The target was a bacterial integral membrane protein, with this sequence: MNWLHLAAYFFGGIFLANVVPHFVSGMMGQPFQTPFAKPPGHGLSSSTVNVIWGFFNAVVGYLLVVRVGNFDLRSTRDVVALAAGALLISLRLAKHFGQFHGGNAPERS

The starting binder was this nanobody, numbered sequentially along its chain: QVQLVESGGGLVQPGGSLRLSCAASGFTLSRYAMGWFRQDPGKEREFVAALGGSDGYAAYADSVKGRFTISRDNAKNTLYLQMNNPKPEDTAVYYCARVRGFDPDGSGRPADYWGQGTQVTVSS

Predicted starting complex, target first:
């Protein structure tokens, strides 16, 4: 088993999952947190900065999954490694962004 | 119903201290990013300090850094602003807010809820 490839899939999943909030918020014309805002991860960046940051994450994810690794979508091991990274960061981001966007304790009234 | 109620404002002398309180109801304060803002009549509302919910990250405006401290008491569901060594330019109405992001350099304050405000007057 090539540990470098499994690590590449895990971290690739992290970067690929991080595309979603930035790309979507940016494409919807909404400001959103990025590492480039003041303070990093807490301040808001423009919709355009979020699109670009999302694209950067997509490129890094591609490089890890396809160029560092040799990802095979038919391999359960490869998919599980990628999915574990993606799920881990998605839950972390849900908590982190929830403090700004109401997801941690949604109100009904 | 979400409510934010500020208290603790008043008259303070330069070099003294004052602690503002913001009692939150209708939500768990420690799960949301919170902020303190201030506004003098005839001026735009100004960022003072913010505290992250889940991560506890604190940010301050440059004008209050080293003098003011933001904190919270989770058991009392209350946000605090400790104002040490206040200056006459700190005179303003102070507002507590639940925020969607920190904006220490901007004039826009993306906030879901605001309190009613509490007056702080620093005598000369």
């Amino acid at each position: 088993m090539n540990w470098l490839h499994l690590a590449a899939y895990f971290f690739g999943g992290i970067f690929l999952a991080n595309v979603v909030p930035h790309f979507v918020s940016g494409m919807m014309g909404q400001p959103f947190q990025t590492p480039f805002a003041k303070p990093p991860g807490h301040g808001l960046s423009s919709s355009t900065v979020n699109v670009i940051w999302g694209f950067f994450n997509a490129v890094v994810g591609y490089l890890l999954v396809v160029r560092v690794g040799n990802f095979d979508l038919r391999s359960t091991r490869d998919v599980v490694a990628l999915a574990a990274g993606a799920l881990l960061i998605s839950l972390r981001l849900a908590k982190h962004f929830g403090q700004f966007h109401g997801g941690n304790a949604p109100e009904r009234s | 119903q979400v409510q934010l109620v500020e208290s603790g404002g008043g008259l303070v002398q330069p070099g003294g201290s004052l602690r503002l309180s913001c009692a939150a109801s209708g939500f768990t304060l420690s799960r949301y990013a919170m902020g303190w803002f201030r506004q003098d009549p005839g001026k735009e509302r100004e960022f003072v300090a913010a505290l992250g919910g889940s991560d506890g990250y604190a940010a301050y405006a440059d004008s209050v850094k080293g003098r003011f401290t933001i904190s919270r008491d989770n058991a009392k569901n209350t946000l605090y602003l400790q104002m040490n060594n206040p200056k006459p330019e700190d005179t303003a109405v102070y507002y507590c807010a639940r925020v969607r992001g920190f904006d220490p350099d901007g004039s826009g304050r993306p906030a879901d809820y605001w309190g009613q405000g509490t007056q702080v007057t620093v005598s000369s």

All structures and binding effects here were computed, so take them as predictions and not as experimental findings.

The first variant combined G53M and S54K in the binder's CDR2. Gly53 had hydrogen-bonded through its backbone to the target's Gln99, as had Ser54, which also rested against Lys95. The predicted bond with the target was weaker than in the reference, meaning the best design so far. Met53 kept the hydrogen bond and touched Lys95 and Gln99, but Lys54 found no steady partner, and the binder's Asp55 lost His42. Crowding or repulsion from Lys95 may have contributed; we cannot separate the two mutations.

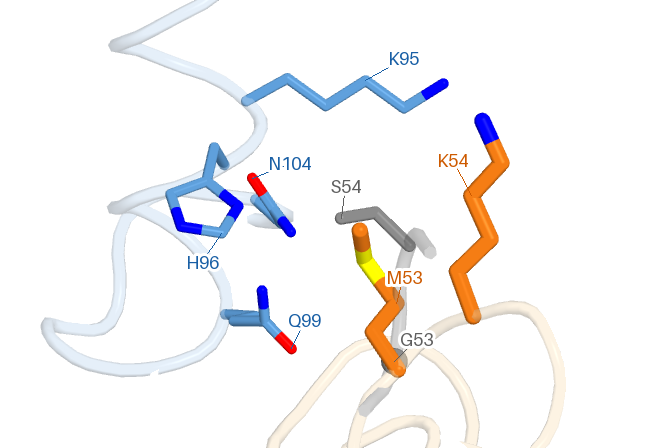
G53M and S54K beside the target's Lys95 and Gln99, with old side chains gray, new ones orange and target residues blue. Dashes in these pictures mark polar contacts in a single prediction; some don't hold up in repeat predictions, and the text doesn't count them.

The next variant paired G101K with P104I in CDR3. Gly101 had only grazed the target's Gln33, His42, Leu44 and Phe100, while Pro104 lay against Lys38 and Pro39. The modelled interaction suffered. No reliable binding arrangement emerged, so there were no new contacts to inspect, and this variant alone could not tell us which mutation was responsible.

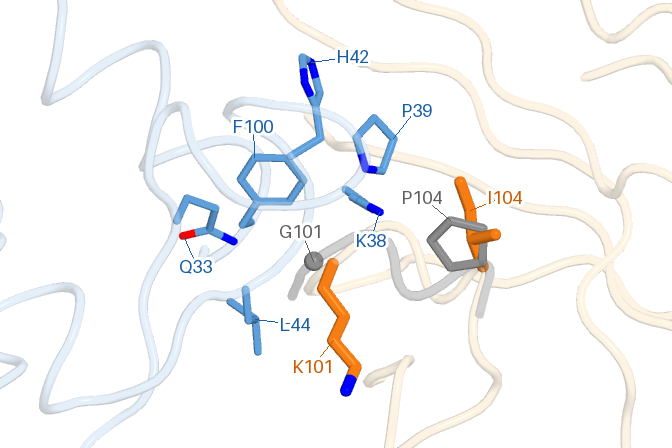
G101K and P104I with the target's Gln33, Lys38, Pro39, His42, Leu44 and Phe100.

D105L replaced a CDR3 aspartate that had just brushed the target's Lys38. The variant's predicted grip was about as tight as before. Leucine made no lasting contact, suggesting that this position contributed little directly, and the starting design remained the reference.

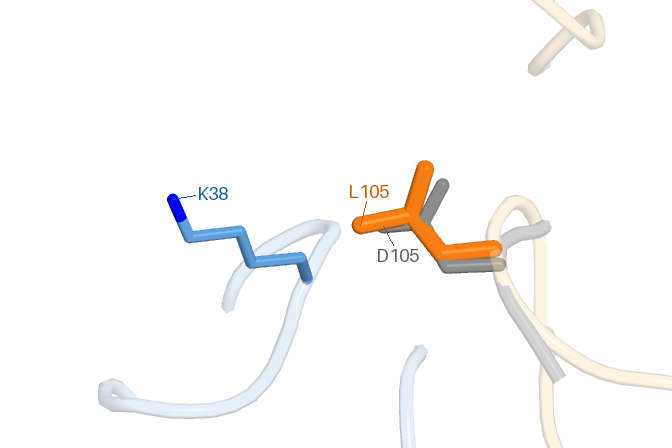
D105L near the target's Lys38.

Y57G removed the CDR2 ring that had leaned on the target's Pro39 and His42. It left the binder's computed hold far looser than the reference's. The variant could not be placed on the target with confidence. Aromatic rings stack well against proline and histidine, and glycine presumably left that surface bare while also making the loop more flexible.

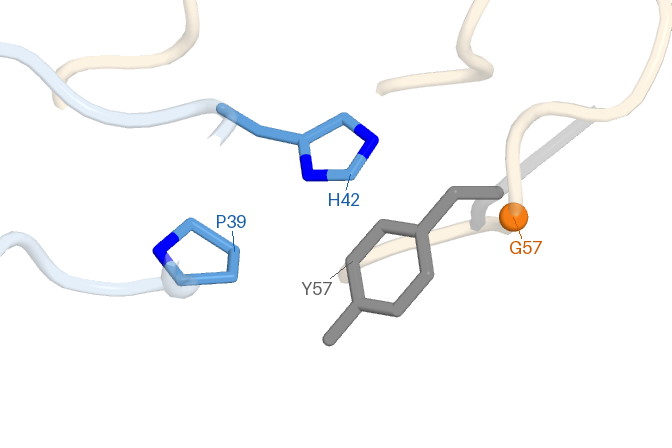
Y57G, laid onto the reference's pose, beside the target's Pro39 and His42.

F102Y added a hydroxyl to a CDR3 ring nestled against the target's Pro39, His42 and Phe100, at a position whose backbone also hydrogen-bonded to that of His42. Given this mutation, the variant was expected to roughly equal the reference in binding. Tyrosine reproduced all those contacts, so the hydroxyl seemed tolerated without adding anything. Phenylalanine stayed.

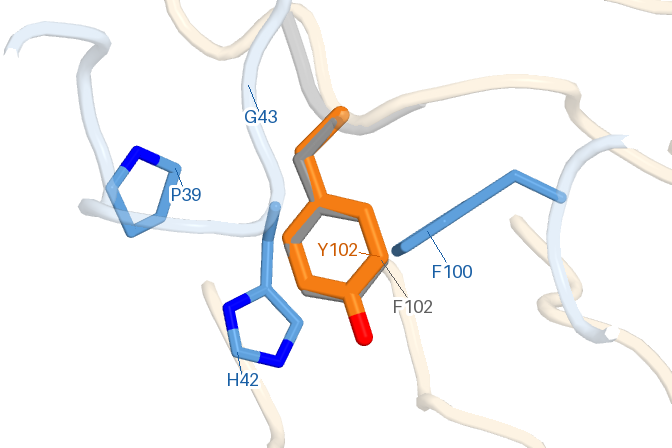
F102Y among the target's Pro39, His42 and Phe100.

P104I then came on its own, replacing the CDR3 proline that lay against the target's Lys38 and Pro39. The predicted bond was stronger than in the reference, and this variant took its place. Ile104 touched the same residues, although the binder's Asp55 stopped nestling against His42. The branched, nonpolar side chain may have fitted Pro39 and the hydrocarbon stem of Lys38 better. This also pointed to G101K as the problem in the earlier pair, perhaps because lysine had no room there.

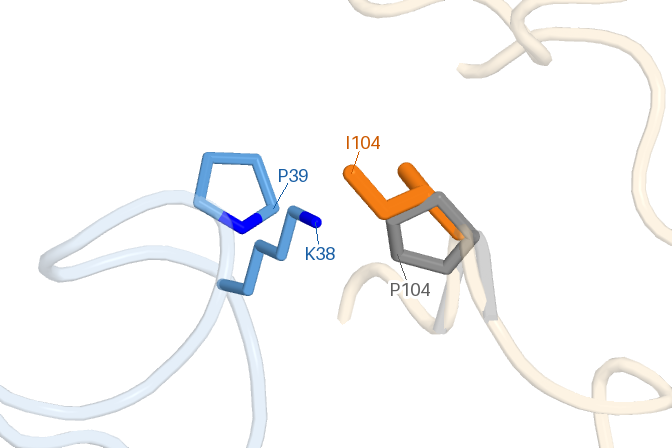
P104I beside the target's Lys38 and Pro39.

Y57F took the hydroxyl off the CDR2 tyrosine resting on the target's Pro39 and His42. The modelled interaction was essentially unaffected. Phe57 kept both partners, and the binder's Ser54 picked up a contact with Gln99. Apparently the ring did the work at this position. The reference did not change.

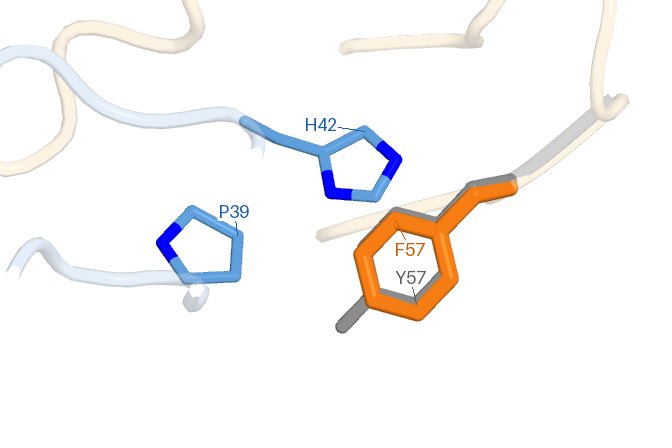
Y57F against the target's Pro39 and His42.

Another variant joined Y57F to P110Y. Tyr57 still sat on the target's Pro39 and His42, while Pro110 in CDR3, which had touched Leu44 at the start, now had no steady partner. The predicted grip was tighter than before, and both mutations entered the reference. Phe57 kept the old contacts, and Tyr110 reached the target's Pro31 and Leu44. Since Y57F alone had been neutral, the gain probably came from the larger ring at 110 covering that nonpolar patch.

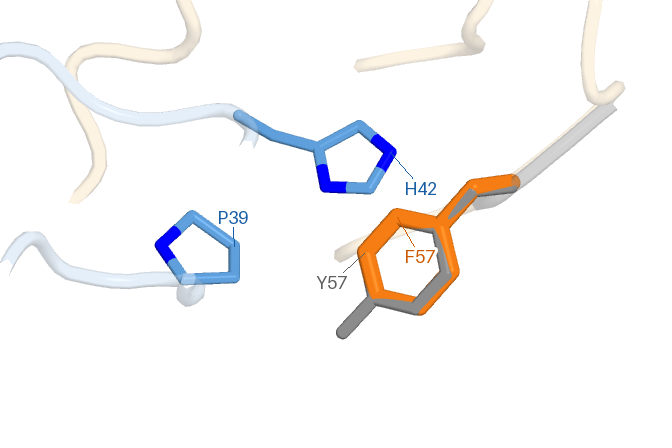
The Y57F mutation of this pair, with the target's Pro39 and His42.

F57L put an aliphatic side chain in place of the CDR2 ring spanning the target's Pro39 and His42. It left the computed hold looser than the reference's. Leu57 touched His42 but no longer Pro39. Together with the glycine variant, this suggested that the site needed a broad, flat ring, with nonpolar character alone being insufficient.

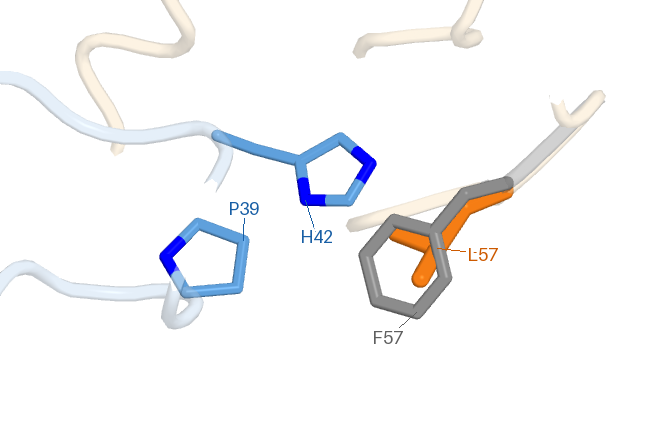
F57L beside the target's Pro39 and His42.

G53R introduced a long, positive side chain at the CDR2 glycine whose backbone bonded to the target's Gln99. Given this mutation, the variant was expected to fall far short of the reference in binding. No trustworthy pose was found. Arginine may have been too bulky so close to the target's helix, and its charge unwelcome near Lys95. Methionine had fitted here, though also in a variant predicted to bind more weakly.

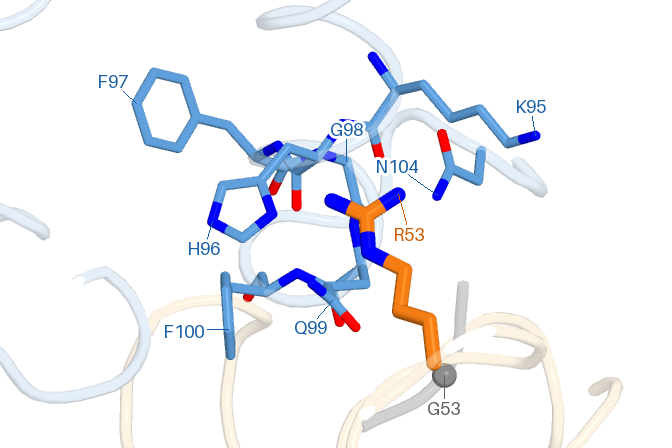
G53R, laid onto the reference's pose, near the target's Lys95, His96, Gln99 and Phe100.

D55M replaced the CDR2 aspartate that hydrogen-bonded to the target's His42 and Gln99 and, in this reference, again lay against His42. The predicted bond with the target was far weaker than in the reference. Here too the binder's placement was uncertain. Methionine is a poor substitute for a carboxylate as a hydrogen-bond acceptor, so the likely cost was the polar bridge between those target residues.

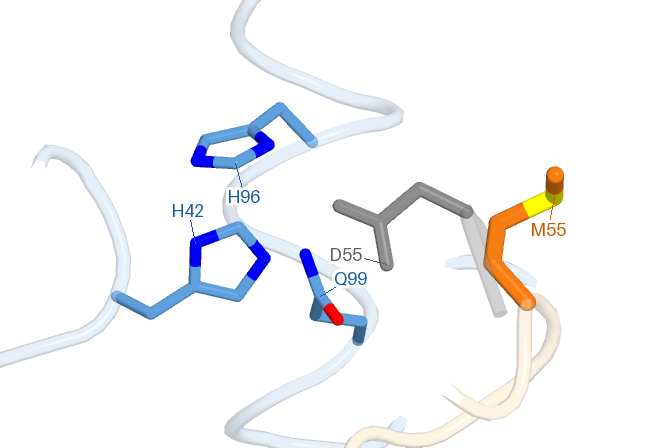
D55M near the target's His42, His96 and Gln99.

D105L returned in the updated background, where the binder's Asp105 had no steady contact with the target. This time the modelled interaction suffered. Leu105 also touched nothing consistently, but elsewhere the binder's Tyr32 lost its hydrogen bond to the backbone of Ala105, and Arg98 lost its salt bridge with Glu107. The effect looked indirect, and the contacts did not explain why it depended on the background. Aspartate stayed.

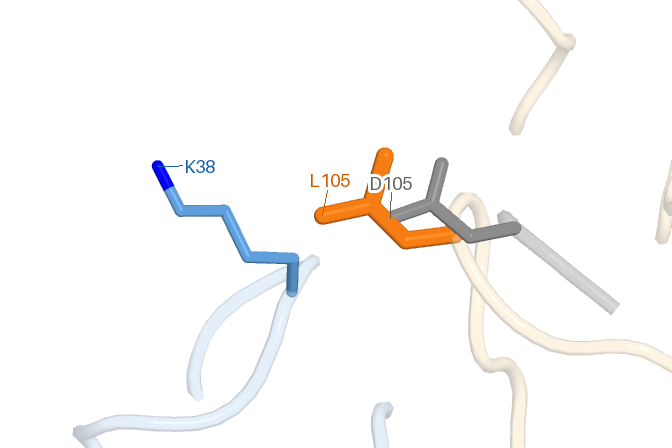
D105L in the updated background, near the target's Lys38.

Y32R changed a CDR1 tyrosine that rested on the target's Gly102 and hydrogen-bonded to the backbone of Ala105. The predicted grip was tighter than before, making this the new reference. Arg32 stayed on Gly102 and traded the hydrogen bond for a salt bridge with Glu107, while the neighbouring Arg31 settled against the target's Asn104 and bonded to its backbone. A long, positive side chain plausibly suited this acidic spot, which the binder's Arg98 already engaged.

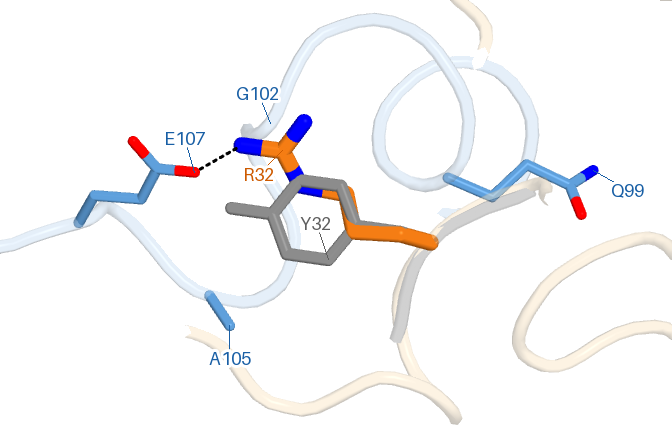
Y32R with the target's Gly102, Ala105 and Glu107.

F102E put an acid in place of the CDR3 ring lodged against the target's Pro39, His42 and Phe100. It left the computed hold far looser than the reference's. Glu102 kept its contact and backbone bond with His42 but lost Pro39 and Phe100, and the binder's Arg31 eased away from Asn104. A new backbone bond between Ile104 and the target's Lys38 did not compensate. This largely nonpolar site probably needed a ring, as tyrosine had also supplied, and accommodated a charge badly.

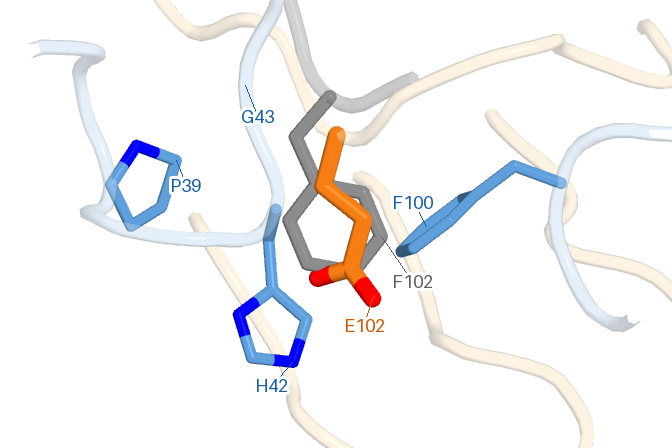
F102E among the target's Pro39, His42 and Phe100.

S54T added a methyl group to a CDR2 serine that by now only skimmed the target's Lys95, Gln99 and Asn104. Given this mutation, the variant was expected to about match the reference in binding. Thr54 made a backbone hydrogen bond to Gln99, while the binder's Arg31 lost its bond to Asn104. The gain and loss may have cancelled, and serine was retained.

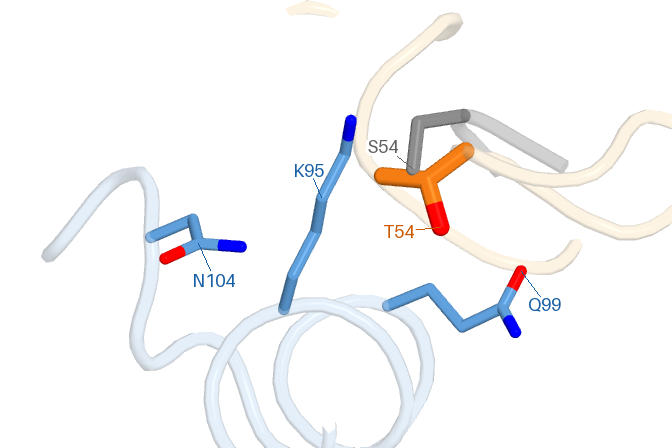
S54T near the target's Lys95, Gln99 and Asn104.

R100K exchanged one positive residue for another in CDR3, where Arg100 had bonded through its backbone to the target's Gln33. The predicted bond with the target was about as strong as in the reference. Lys100 made the same backbone contact, which probably explained why the swap mattered so little. It was not carried forward.

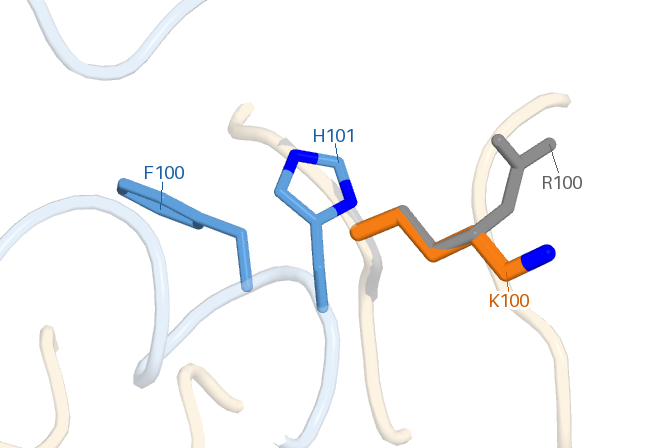
R100K beside the target's Phe100 and His101.

D55Q offered a longer, neutral amide in place of the CDR2 aspartate hydrogen-bonded to the target's His42 and Gln99. The modelled interaction suffered. Gln55 held neither partner, and a new salt bridge between the binder's Asp105 and the target's Lys38 did not make up for that. As methionine had also suggested, aspartate's short reach, its charge or both seemed important, so it stayed.

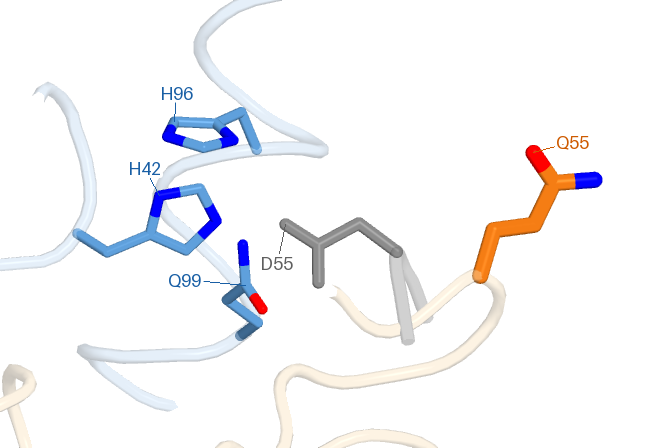
D55Q near the target's His42, His96 and Gln99.

The best design overall thus carried Y32R, Y57F, P104I and P110Y. It was predicted to bind far better than the starting nanobody, with moderate confidence in the modelled interface.

Its sequence was: QVQLVESGGGLVQPGGSLRLSCAASGFTLSRRAMGWFRQDPGKEREFVAALGGSDGFAAYADSVKGRFTISRDNAKNTLYLQMNNPKPEDTAVYYCARVRGFDIDGSGRYADYWGQGTQVTVSS

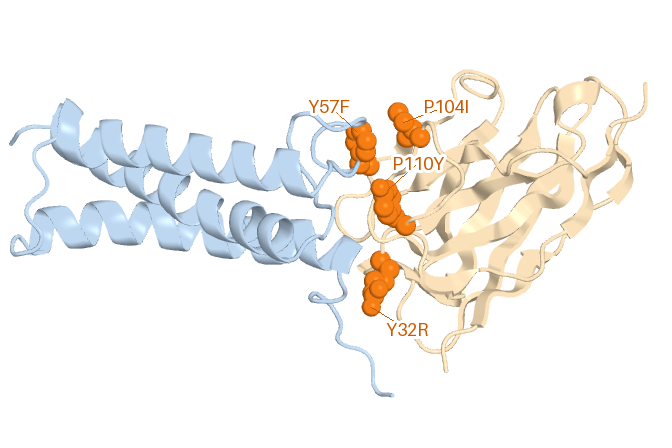
The whole final complex, with the target pale blue, the binder pale orange and the side chains that differ from the start as orange spheres.

So what did this target want? The predictions favored aromatic rings at binder positions 57 and 102, against the target's Pro39 and His42, with the latter ring also reaching Phe100. Phenylalanine and tyrosine served about equally. Around that core, they favored isoleucine at 104 against Lys38 and Pro39, and tyrosine at 110 against Leu44. On the polar side, they favored aspartate at 55, bridging His42 and Gln99, and arginine at 32, joining Arg98 at the target's Glu107 while Arg31 held Asn104. Backbone hydrogen bonds completed the interface, from the binder's Ala33 and Gly53 to Gln99, from Arg100 to Gln33, and from Phe102 to His42.

The predictions tolerated threonine at 54 and lysine at 100. They argued against losing either central ring, against longer, uncharged replacements for Asp55, and against long, positive side chains at Gly53 and probably Gly101. They also favored leaving Asp105 alone, a reminder that even a residue without steady target contacts could influence the modelled interface.